# Substitutions at a nanobody interface with a UPF0033 protein

The binding site on the UPF0033 domain-containing protein from Nitrososphaerota posed a mixed chemical problem. A nanobody had to cover a largely nonpolar helix and loop while also meeting a helical stretch where acidic and basic side chains lay close together. All structures and binding outcomes described here were computed rather than measured.

Target sequence: MSEPEKTLDVRGLYCPSPAMQTVVELSKMQVGQTLLVLADDPAAEDDISDLCRTRGHELVELKKNGTDLEFTIKKIK

Starting nanobody: QLQLVESGGGLVQAGGSMRLSCAASRNANILYVGWHRQAPGKQRELVAKILDGRPYYADSVKGRFTISRDNTKNTVYLQMNSLKVEDTAVYYCAAADLDVPKFYWGQGTQVTVSS

Residues were numbered sequentially along each chain, without an antibody scheme. Each candidate was made from, and compared with, the baseline, the best design up to that point.

## L31->I and D52->N

Binder L31, in CDR1, lay against target M20 and V23, while D52, in CDR2, hydrogen-bonded to target T54 and formed a salt bridge with R55. Substituting both gave a predicted loss. No reliable pose emerged, although neutralizing D52 would presumably have removed the ion pair.

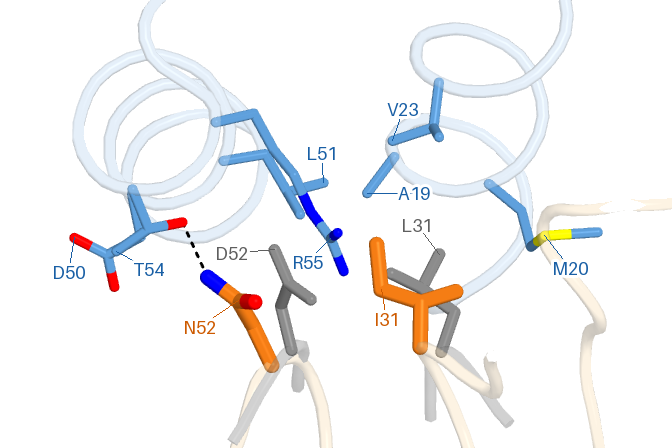
L31->I and D52->N near target M20, V23, T54 and R55, with old side chains gray, new ones orange and target residues blue. Throughout, dashed lines are the polar contacts of just the one model drawn; the text counts only contacts that most of the models share.

## L31->W and L51->H

Binder L51 touched target A19 and D47, and L31 touched target M20 and V23. This candidate was expected to be a far weaker binder. Its placement was uncertain, so a poor fit of the rings at leucine sites remained conjecture.

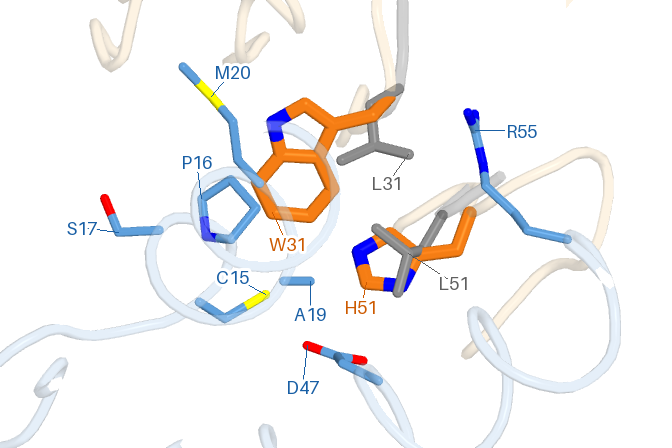
L31->W and L51->H overlaid on the earlier pose, near target A19, M20 and D47.

## Y56->R and F103->L

In CDR2, Y56 hydrogen-bonded to target D50; in CDR3, F103 rested on target P16. The substitutions brought a predicted gain and entered the baseline. L103 kept the proline contact, while R56 formed salt bridges with target D46 and D50 despite nearby R53. Charge pairing probably helped, but neither substitution was tested alone.

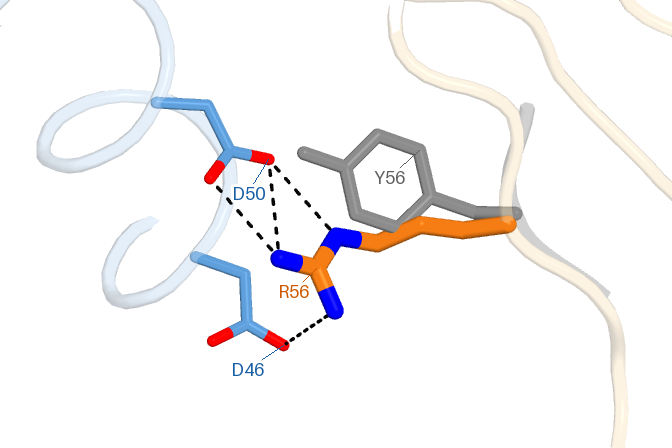
Y56->R beside target D46 and D50.

## R54->V

Binder R54, in CDR2, leaned on target D50, close to the positive charge of target R53. Valine was expected to make a stronger binder and was carried forward. It preserved the D50 contact, suggesting that the benefit came from relieving repulsion.

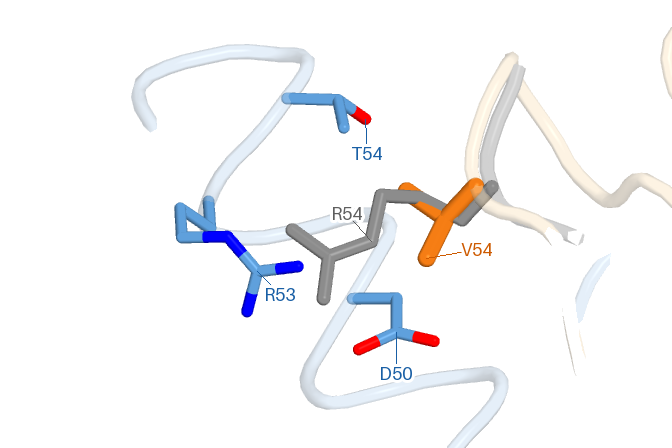
R54->V beside target D50, R53 and T54.

## A96->R and L98->W

In CDR3, A96 contacted target M20 and L98 contacted target V23. A large predicted loss followed their replacement. Both contacts persisted and W98 reached target R55, but binder L51 left target A19. Added bulk, or a charge beside methionine, may have disturbed the fit.

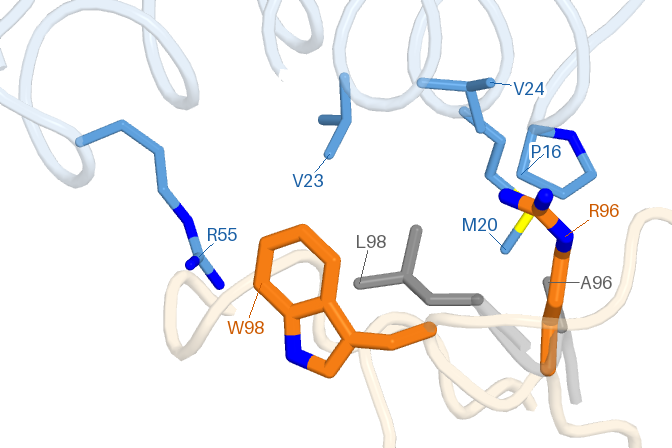
A96->R and L98->W near target M20, V23 and R55.

## Y32->L and V54->R

Binder Y32, in CDR1, covered target loop residues C15 and P16, and V54 touched target D50. The predicted loss was large. L32 retained only P16, and binder K49 also lost target C15. R54 gained a salt bridge with target D50 but again approached R53. Poorer loop coverage and renewed repulsion may both have contributed.

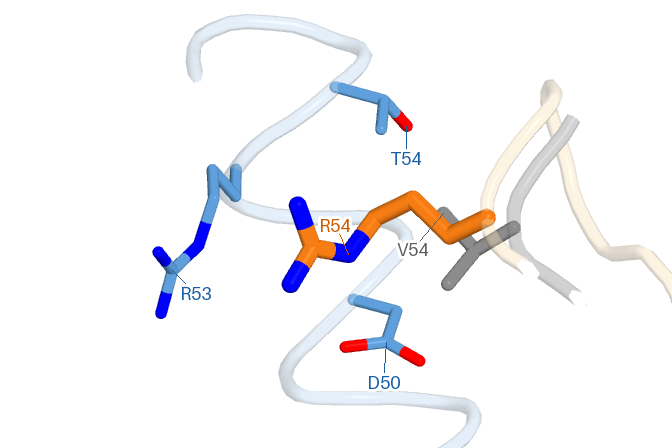
V54->R beside target D50, R53 and T54.

## A96->W and P101->W

Binder A96 sat against target M20, which P101 in CDR3 only grazed. With two tryptophans, the candidate was expected to bind more weakly. W96 kept M20 and W101 reached target V23 and V24, but binder L98 and L51 lost target V23 and A19, respectively. The large rings possibly displaced existing packing.

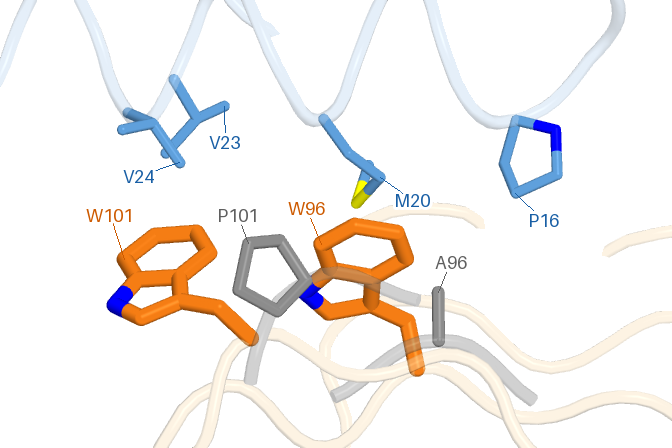
A96->W and P101->W near target M20, V23 and V24.

## L31->G and V54->H

Binder L31 met target M20 and V23, while V54 met target D50. Replacing them produced a large predicted loss. G31 made no stable contact; H54 kept D50 and hydrogen-bonded to target T54, as binder D52 lost that bond. Stripping away the leucine side chain was a plausible cause, though not an isolated one.

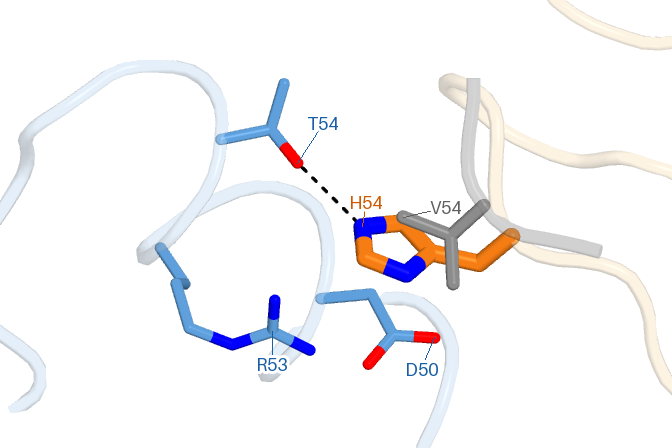
V54->H beside target D50, R53 and T54.

## L31->F and V54->R

Here the same binder residues, facing target M20, V23 and D50, became phenylalanine and arginine. The result was a predicted loss. F31 added target A19 to the leucine's contacts, and R54 paired with target D50 close to R53. Given the earlier single substitution at position 54, arginine seemed the likelier liability.

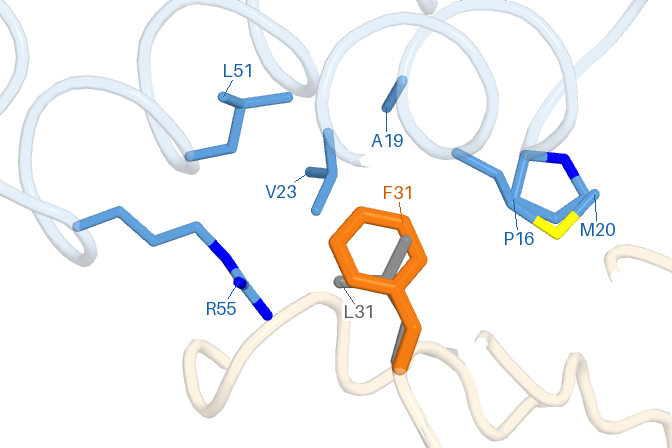
L31->F near target A19, M20 and V23.

## V54->K

Binder V54 rested against target D50. Lysine alone was expected to weaken binding. It gave up that packing and placed a positive charge near target R53, supporting the inference that cations suited this position poorly.

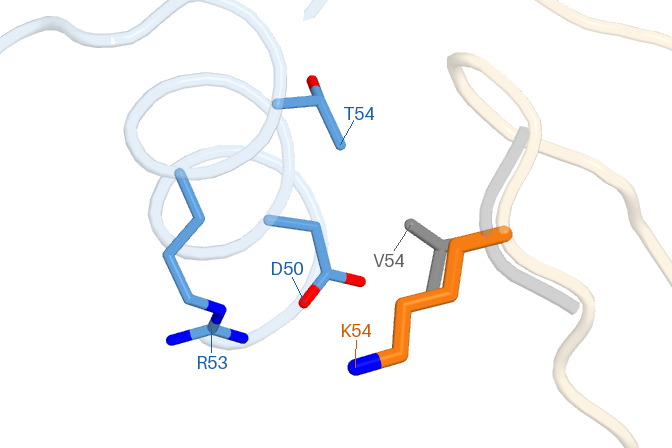
V54->K beside target D50, R53 and T54.

## Y32->F and P101->M

Binder Y32 lay over target C15 and P16, whereas P101 scarcely reached target M20. The pair yielded a predicted gain and joined the baseline. F32 held both loop contacts, and M101 spread across target M20, Q21 and V24. Binder L31 and L98 added target A19 and M20, respectively, although binder K49 lost target C15. Broader nonpolar packing was a likely reason, but the two contributions could not be separated.

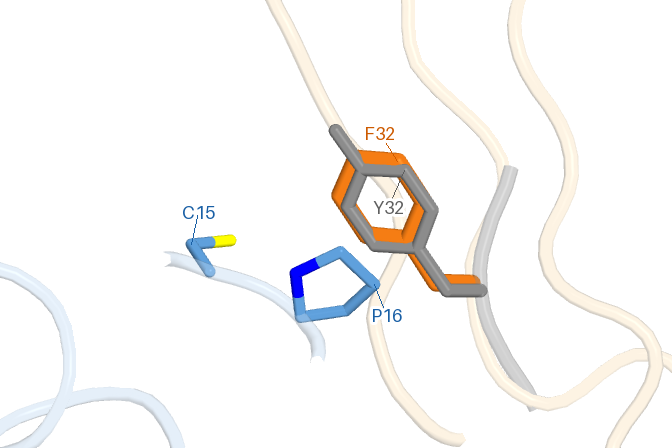
Y32->F beside target C15 and P16.

## L31->F and M101->V

Binder L31 now touched target A19, M20 and V23, and M101 spanned target M20, Q21 and V24. Predicted binding was essentially unchanged, so the baseline stood. F31 kept all the leucine's partners, V101 kept only M20, and binder K49 regained target C15. Either the methionine's reach mattered little or other changes offset its loss.

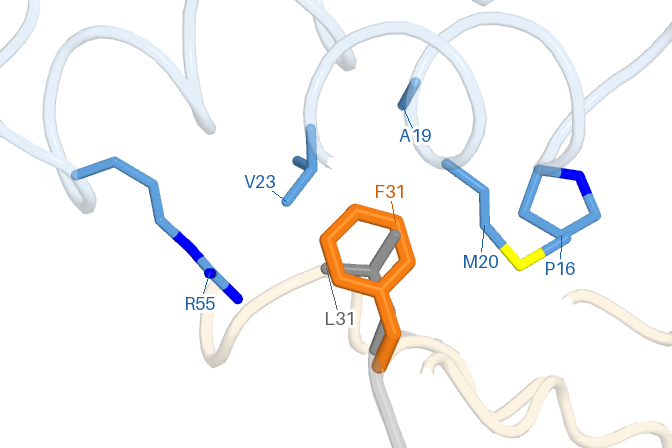
L31->F near target A19, M20 and V23.

## L31->V and L51->N

Both binder leucines contacted target A19, with L31 also on target M20 and V23 and L51 on target D47. A much weaker binder was predicted. V31 merely brushed target R55, and N51 hardly met target D47. A shorter side chain and a polar one apparently could not sustain the leucines' packing.

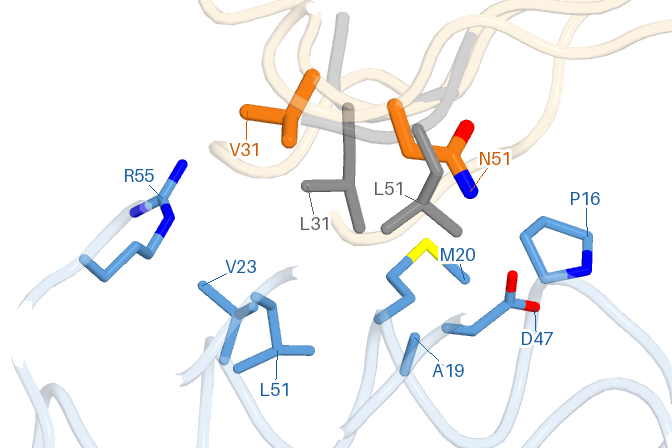
L31->V and L51->N near target A19, M20, V23 and D47.

## L31->E and K49->E

Binder L31 occupied the nonpolar patch around target M20, and K49, in CDR2, formed a salt bridge with target D47. Two glutamates led to a large predicted loss. No dependable pose was obtained, but one carboxylate would probably have faced nonpolar surface and the other a like charge.

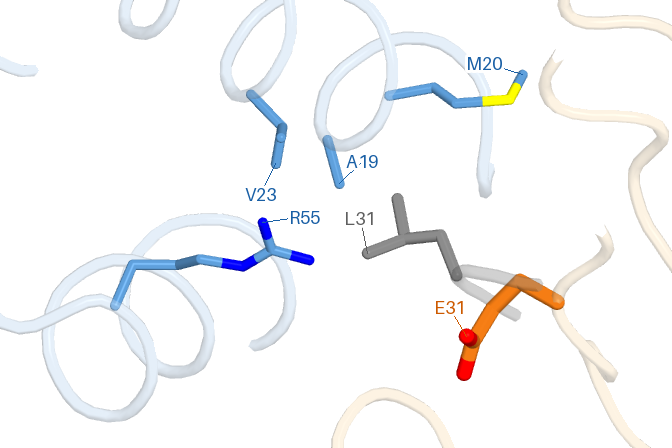
L31->E overlaid on the earlier pose, near target A19, M20 and V23.

## L31->I and D52->G

Binder L31 covered target A19, M20 and V23, while D52 engaged target T54 and R55. This candidate was expected to bind far more weakly. I31 retained only M20, and G52 made just glancing contact with target L51 and T54. Reduced packing and the missing polar bonds probably compounded each other.

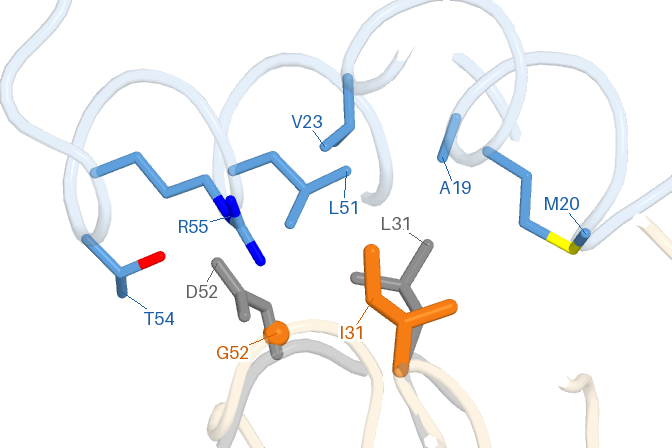
L31->I and D52->G near target M20, V23, T54 and R55.

## F32->Y and V54->T

Binder F32 contacted target C15 and P16, and V54 contacted target D50. Adding a hydroxyl at each site left predicted binding about level, and the baseline was retained. All those contacts survived, and binder T54 hydrogen-bonded to target R53. Both positions appeared to tolerate modest, uncharged polarity.

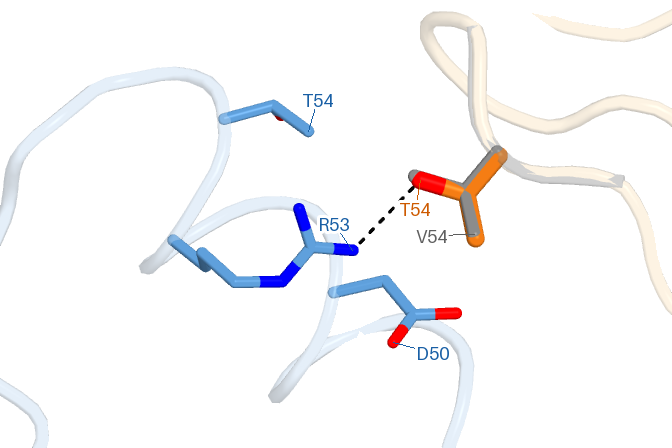
V54->T beside target D50, R53 and T54.

## The final design and the preferences of the site

The best design combined Y32->F, R54->V, Y56->R, P101->M and F103->L. It was expected to be a far stronger binder than the start, and its interface was modelled with confidence.

Final sequence: QLQLVESGGGLVQAGGSMRLSCAASRNANILFVGWHRQAPGKQRELVAKILDGVPRYADSVKGRFTISRDNTKNTVYLQMNSLKVEDTAVYYCAAADLDVMKLYWGQGTQVTVSS

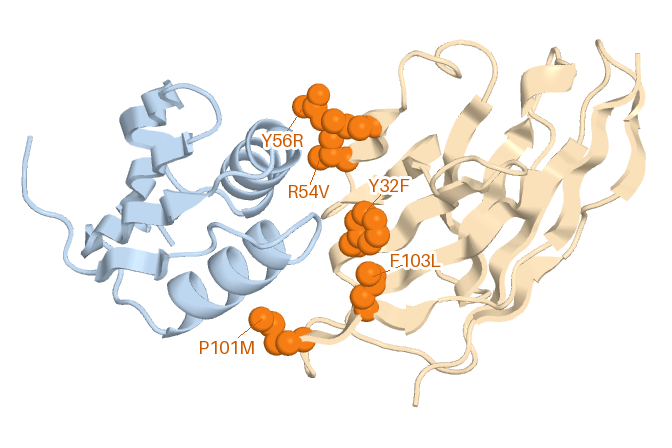
The final complex, with the target pale blue, the binder pale orange and side chains differing from the start as orange spheres.

On the target's nonpolar face, the predictions favored leucines at binder positions 31, 51 and 98, although phenylalanine appeared acceptable at 31. They also favored an aromatic residue at 32 over target C15 and P16, with small A96 and medium-sized M101 and L103 completing the cover. These preferences were tentative because they came from paired substitutions.

Along the charged helix, the favored arrangement matched binder K49 with target D47, binder R56 with target D46 and D50, and binder D52 with target T54 and R55. The clearest preference was for a small, neutral residue at binder position 54, beside target R53. The predictions argued against a positive charge there and, less directly, against very bulky residues in the CDR3 contacts, short or polar replacements for the leucines at 31 and 51, and removal of the charge pairs at 49 and 52.